Engineer: How does an antibody grip a site where a helix crowded with charges sits beside a loop and a partly hydrophobic strand? Any polar group it buries gives up water and needs a partner in return. The target is a DUF4936 family protein from Sphaerotilaceae.

Target sequence: MELYIYYRIAESDAQAFAAELDALVPRLTARCPGLRSRWLRRPESRDGMLTIMEIHHHPDGLPAAMVRDIEDLLSSWPASRVGPRHVEAFTELPHSTHPDVHRRSCD

Starting antibody Fv: VH: QVQLQESGPGLVKPSETLSVTCTVSGGSVTADYVHWGWIRQPPGKGLEWIGSIYPSGRTNYNPSLKSRVTISVDTSKNQFSLKLSSVTAADTAVYYCARRYLIYDERSGPTFTRVFDHWGQGTLVTVSS VL: DIQMTQSPSTLSASVGDSVTITCRASQSIEDYLAWYQQKPGKAPKLLIYKASNLQSGVPSRFSGSGSGTEFTLTISSLQPDDFATYYCQQHYTKLLTFGQGTKLEIK

Backbone model:
């Protein structure tokens, strides 16, 4: 299971957000060992706002207790966030790896 | 069972600083999943959120009060406190401390929110000369 | 910020009646709305969170609905214990706001 969490920040706060992220990562790593996290943004802003996508996954899966710990730590974060964190949970769709798929990947 | 108890001065003179302390029992002021808040209610009037404090020490304050408000935590006494400076008669109110607890509902996927699920009994602070 | 407006300000009703209290937000708060009950001389008590979720220990005669900007609290089959003041509160942003209250009085 992976978490996809989206929210908005004012475009003018992008540098402050980057600083908040640098401060957060050690705390998140300490609270949630083995958690792998990414922060993405939409390339363009809309109405002066940036959409952030925060992604969390764990090699052994995300137990409910860890999901709760992520939200406990991050529900007040970042200071630049406008509105709520929208949390979506996904699991990987089963698929097969096939040699023919690799031969066609550059078409 | 978490219990919250406010203690305050009862009477404060105009222009002075109002100070109210919330003592937490049956739990820790640094407990996981908890944020702390102050809410006030002038006599015969509605509820007004004053501010909240988070585990990081970060605070959020009502913009109308922000220049006058300080919220802090004392972990050694298991307390959190409100200071409101430069008070006037308009600051006469019952002051409540409250817990904001993280609610998780799995029934339709992960749903998270925080609400004031536990409140102290309130303490009246009167601003009068 | 987000203003919350309740109506009516005062409501008179008899035991056994059903009543509806309305809360309006100045902008969309999705479903991030809580309802509280306050009896004279007592602290507020949480009834409903996230617009429609009943808090544990709250009687099922209380129900909430709405999303966006318009929300209702319905109390069916009023009991003597239900005569109190009711507050809505948005929990959409970090800057929390309450409605001004609706006093439910015995007729």

Analyst: Every structure and binding effect here is a model's prediction, with no assay behind it. Numbering is sequential along each chain. HC and LC mark the antibody's heavy and light chains, and residues with neither label belong to the target.

Engineer: What happens to binding if we go with HC E106D, in CDR-H3?

Analyst: The starting design has no reliable pose, so the glutamate has no known partner. Predicted binding is roughly unchanged. Shortening the acid leaves the pose unsettled, and we keep the start.

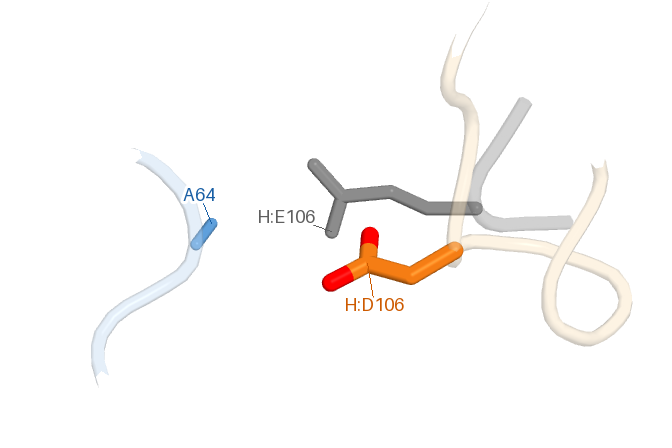
HC E106D near target A64, with the old side chain gray, the new one orange and the target blue. In every panel, a dashed line is a polar contact in that particular model; the description keeps to bonds found in a majority of the models.

Engineer: Does HC D32W, in CDR-H1, help or hurt?

Analyst: The aspartate's contacts are also unknown. The prediction is that it hurts. With neither version reliably placed, I can't say why.

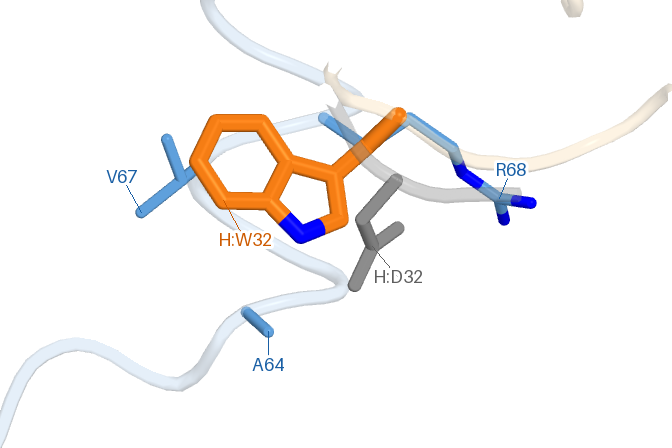
HC D32W near target A64, V67 and R68, with the old binder superimposed on the new pose.

Engineer: How would you describe the impact of LC Y92S, in CDR-L3?

Analyst: This tyrosine has no established partner. Negative, the model suggests. Serine gives up an aromatic surface, but there is still no pose to connect that to the result.

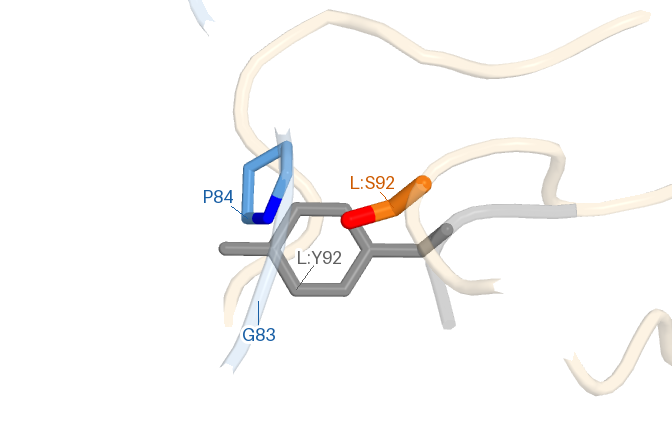
LC Y92S near target G83 and P84.

Engineer: What happens with HC F112T, in CDR-H3?

Analyst: We can't tell what the phenylalanine touches. Binding is predicted to weaken. The placement stays uncertain, so contacts offer no explanation, and the start remains the best design so far.

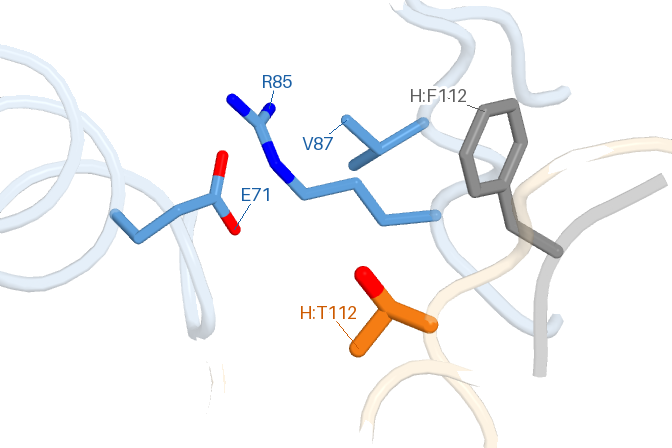
HC F112T near target E71, R85 and V87, with the old binder superimposed on the new pose.

Engineer: Does HC R114W, in the same loop, help or hurt?

Analyst: The arginine has no assignable contacts either. It helps greatly in the prediction. A defined pose emerges, with the tryptophan against D72 and S75 on the target helix. A broad, rigid ring probably settles there better than a flexible charged chain. We carry it forward.

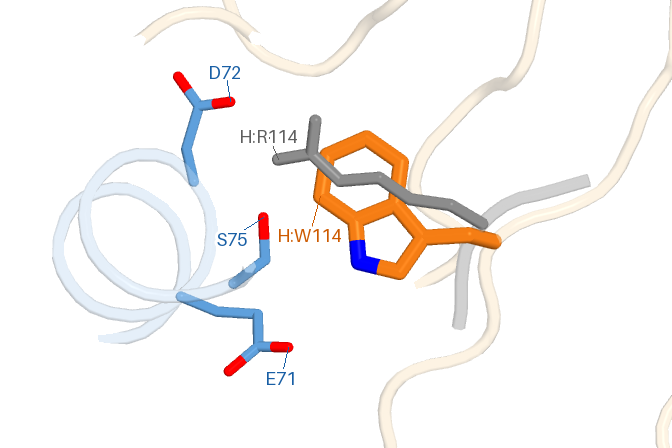
HC R114W beside target E71, D72 and S75.

Engineer: How would you describe the impact of adding HC N60Y, in CDR-H2?

Analyst: The asparagine makes no lasting target contact. Positive, by the model's estimate. Tyrosine hydrogen-bonds to the S76 backbone and rests on A79, while HC R58 loses A79 and LC K94 loses its bond to S76. The longer side chain likely helps by offering this loop both a ring and a hydroxyl. It stays.

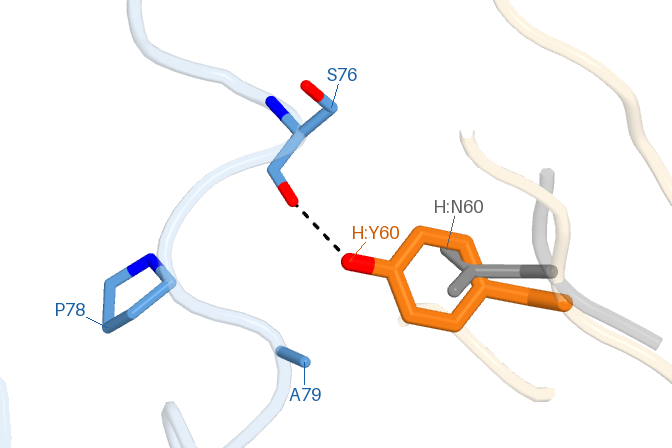
HC N60Y beside target S76, P78 and A79.

Engineer: What happens if we go with HC Y101R+P110I+T111P, all in CDR-H3?

Analyst: Beforehand, HC Y101 hydrogen-bonds to R68, HC P110 lies against V87 and A89, and HC T111 has no steady partner. Predicted binding improves. The arginine makes no stable contact, but the isoleucine meets M1 and A89, and the new proline meets E71 and V87. HC W114 gains packing and a hydrogen bond with E71, while HC Y104 loses A64 and V67, and HC F112 loses V67.

The loop may fit the hydrophobic patch better, though no single substitution can take the credit. All three join the best design so far.

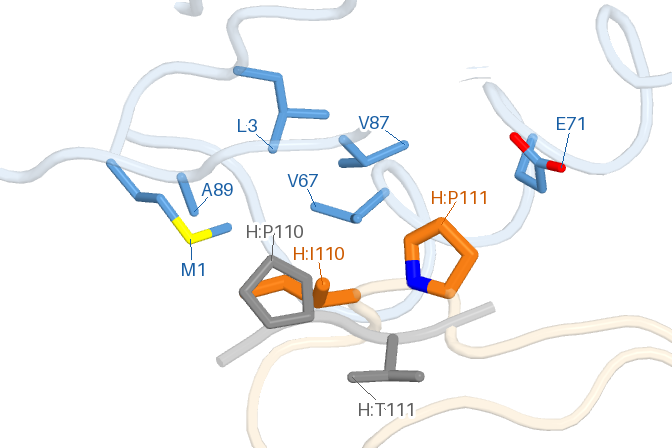
HC P110I+T111P among target M1, L3, V67, E71, V87 and A89.

Engineer: Does HC Y54P+Y104W with LC K94L help or hurt?

Analyst: HC Y54 in CDR-H2 rests on S76, and HC Y104 in CDR-H3 on R68. LC K94 in CDR-L3 hydrogen-bonds to the P78 backbone, close to the like-charged R81. The candidate is predicted to hurt badly. Proline only grazes S76, tryptophan covers V67 and R68, and leucine lies on S76. New contacts appear, including HC H35 bonding to S75, but HC R58 leaves S76 and HC Y60 loses its bond there. Losing backbone hydrogen bonds to the target loop may outweigh the gains.

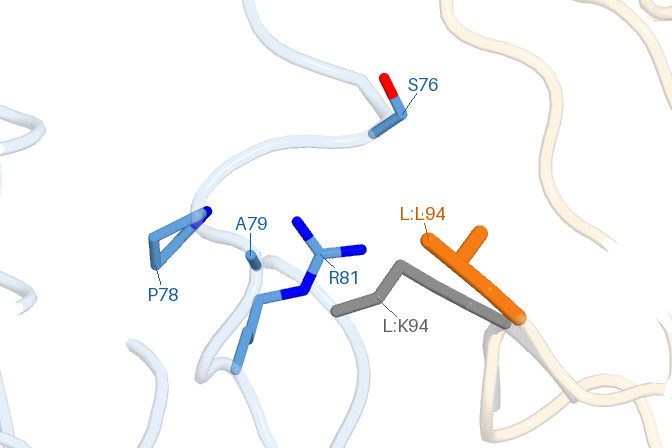
LC K94L beside target S76, P78, A79 and R81.

Engineer: How would you describe the impact of HC Y104G alone?

Analyst: That removes the ring lying against R68. Strongly negative, the model says. Glycine bonds to R68 through its backbone, and CDR-H2 gains contacts, but HC I110 loses A89 and HC P111 loses E71 and V87. The tyrosine probably supports the shape of CDR-H3, which glycine would loosen.

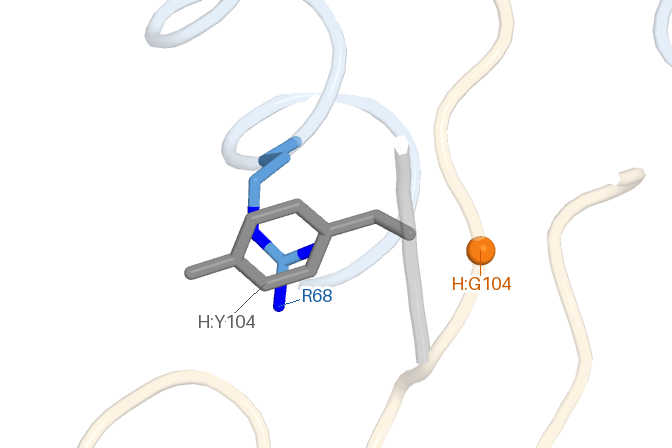
HC Y104G beside target R68.

Engineer: What happens with HC D32T?

Analyst: In the best design so far, the aspartate forms a salt bridge with R31 but sits near the acidic D72. Little changes in predicted binding. Threonine only brushes both, so the lost attraction and relieved repulsion may cancel. We keep the aspartate.

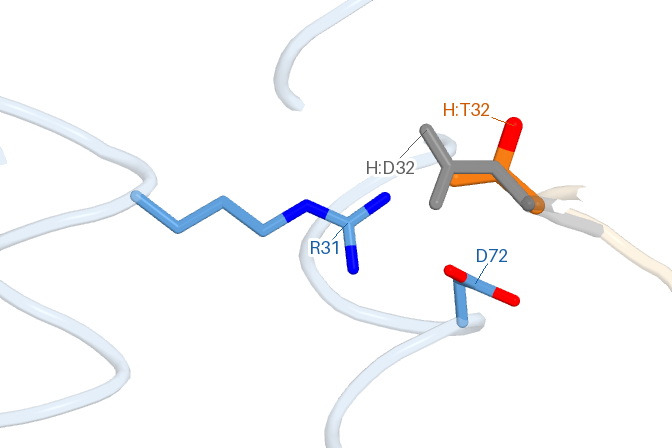
HC D32T beside target R31 and D72.

Engineer: Does HC G109S, in CDR-H3, help or hurt?

Analyst: The glycine just skims A64, V67 and R68. The substitution is expected to hurt. Serine presses against A64, and HC W114 loses both its packing and its bond with E71. Even a small side chain may shift the loop.

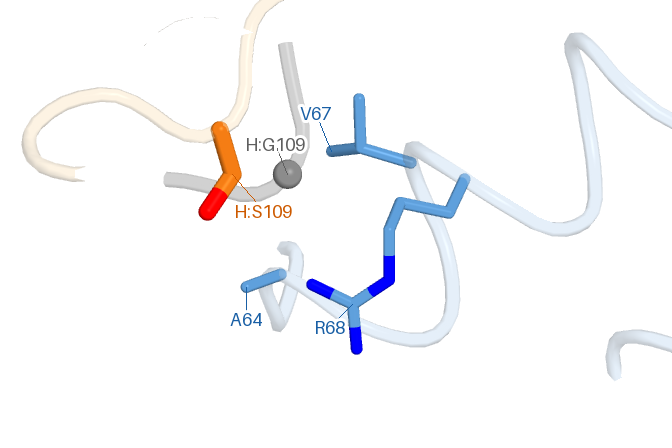
HC G109S beside target A64, V67 and R68.

Engineer: How would you describe HC L102T+S108P with LC T93S?

Analyst: In CDR-H3, HC L102 lies against E71, and HC S108 brushes M1, A64 and V67. LC T93 in CDR-L3 grazes G83. The predicted impact is strongly negative, and no reliable pose survives. Lost leucine packing or a proline-constrained backbone could be responsible, but the substitutions can't be separated.

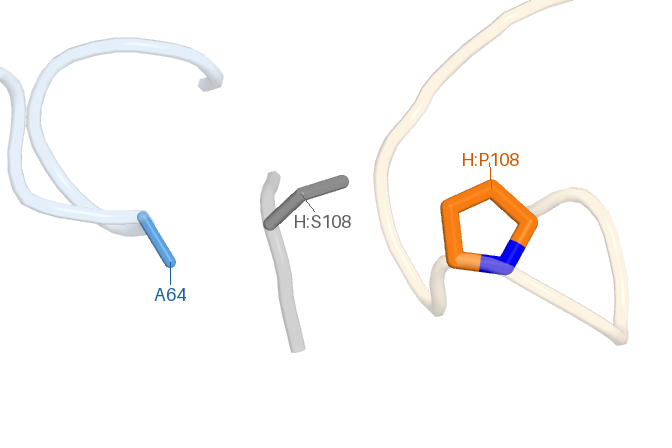
HC S108P near target A64, with the variant superimposed on the earlier design's pose.

Engineer: What happens if we go with LC Y92R?

Analyst: The tyrosine now lies over G83 and P84. Modelled binding gets much weaker, and the pose becomes uncertain. Glycine and proline offer a good surface for an aromatic ring, so losing the ring is a plausible cause, consistent with the earlier serine result.

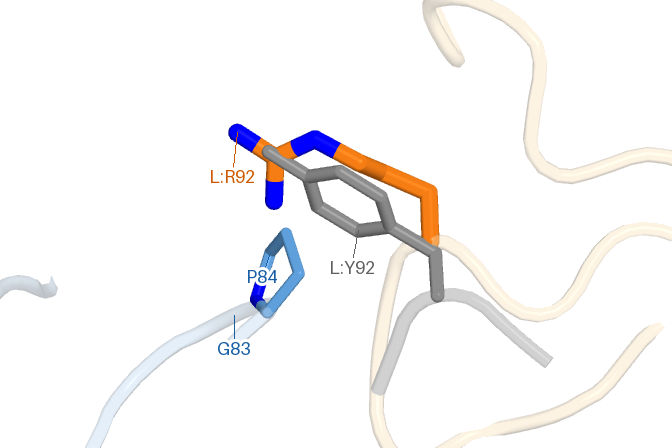
LC Y92R near target G83 and P84.

Engineer: Does HC Y54N+S56W+G109L help or hurt?

Analyst: In CDR-H2, HC Y54 rests on S76 and HC S56 brushes it, while HC G109 skims the helix. It hurts severely in the model, leaving no dependable pose. Removing one ring and adding bulk at two small positions may spoil the fit, though I can't single out a cause.

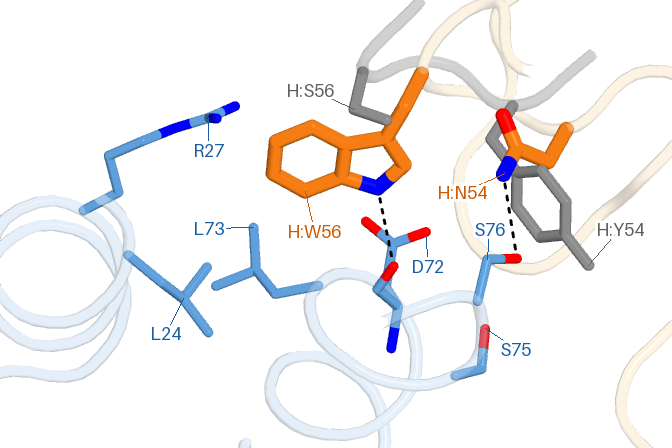
HC Y54N+S56W near target L24, R27, D72, L73, S75 and S76.

Engineer: How would you describe HC G109N+I110V with LC K94Q?

Analyst: The glycine skims the helix, the isoleucine meets M1 and A89, and the lysine bonds to the P78 backbone. Strongly negative, as computed. Asparagine grazes A64, valine sits on V87, and glutamine only brushes the stretch from S75 to R81. HC P111 trades V87 for V67, and HC W114 loses E71. Both CDR-H3 and CDR-L3 seem to lose their hold.

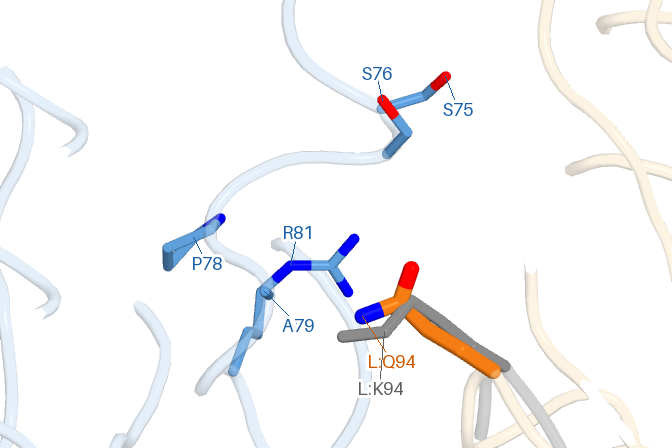
LC K94Q beside target S75, S76, P78, A79 and R81.

Engineer: What happens with HC I110M alone?

Analyst: It replaces the branched side chain against M1 and A89. Predicted binding weakens. Methionine reaches L3, V67, V87 and A89, and HC P111 gains V67, but HC L102 and HC W114 both lose E71. Wider hydrophobic contact apparently comes at the cost of the loop's position on the helix.

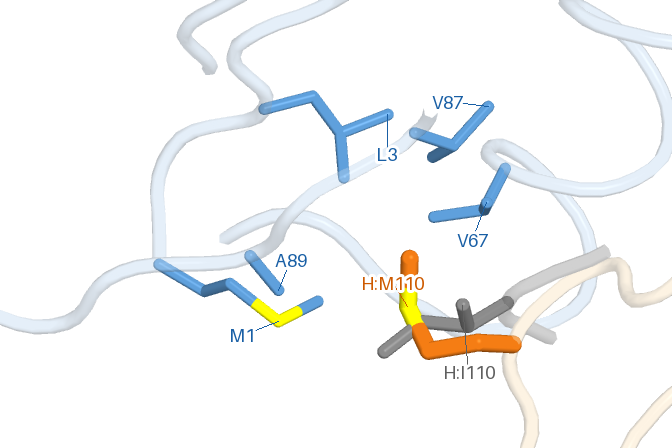
HC I110M among target M1, L3, V67, V87 and A89.

Engineer: Does HC Y33R+R58V with LC E30S help or hurt?

Analyst: HC Y33 in CDR-H1 lies against R68 and D72, hydrogen-bonding to D69 and, through its backbone, to D72. HC R58 forms a salt bridge with E20 and touches S76. LC E30 in CDR-L1 rests on H86 and bonds to it. The prediction is that it hurts greatly, and the pose can no longer be trusted. Removing several polar anchors together probably explains that, though their shares are unknown.

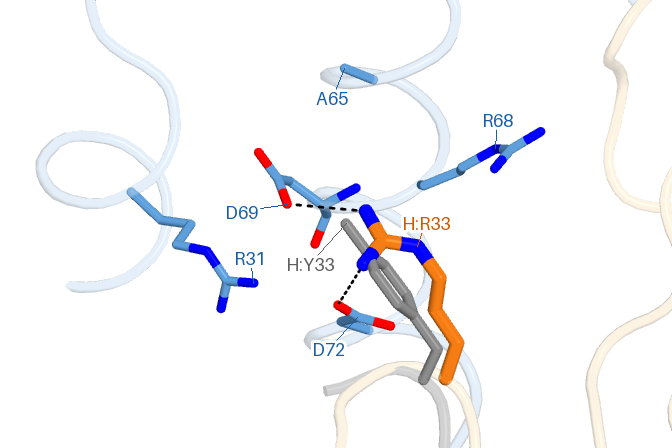
HC Y33R near target R31, A65, R68, D69 and D72.

Engineer: Which design comes out best overall?

Analyst: The one with HC N60Y+Y101R+P110I+T111P+R114W. It has a confidently modelled interface and is predicted to bind far better than the start.

Final sequences: VH: QVQLQESGPGLVKPSETLSVTCTVSGGSVTADYVHWGWIRQPPGKGLEWIGSIYPSGRTYYNPSLKSRVTISVDTSKNQFSLKLSSVTAADTAVYYCARRRLIYDERSGIPFTWVFDHWGQGTLVTVSS VL: DIQMTQSPSTLSASVGDSVTITCRASQSIEDYLAWYQQKPGKAPKLLIYKASNLQSGVPSRFSGSGSGTEFTLTISSLQPDDFATYYCQQHYTKLLTFGQGTKLEIK

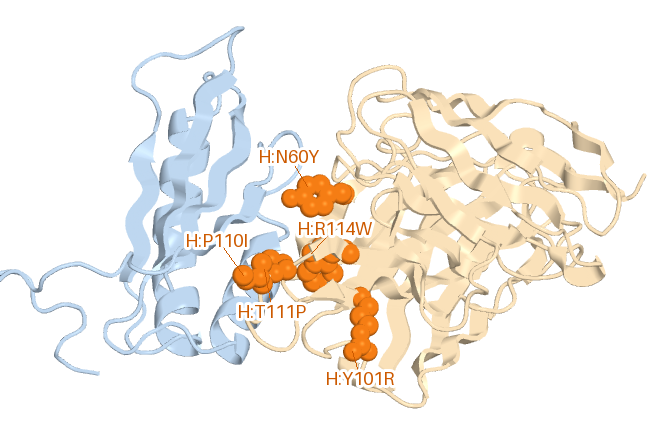
The final complex, with the target pale blue, the binder pale orange and side chains that differ from the start as orange spheres.

Engineer: So what does this target want from a binder?

Analyst: The predictions favor aromatic rings against its charged helix: tryptophan at HC 114 over E71, D72 and S75, and tyrosine at HC 104 against R68. On its loops they favor tyrosine at HC 60, bonded to the S76 backbone, and at LC 92, over G83 and P84. The hydrophobic patch suits isoleucine at HC 110 with proline at HC 111, a pair introduced only alongside HC Y101R.

HC Y33, Y54, R58 and L102, and LC E30 and K94, supply further packing and polar contacts and look worth keeping, although each changes only in combinations. The salt bridge from HC D32 appears dispensable.

The predictions argue against adding a side chain at HC 109, removing the rings at HC 104 or LC 92, and gaining hydrophobic contact at the expense of the hold HC W114 has on E71.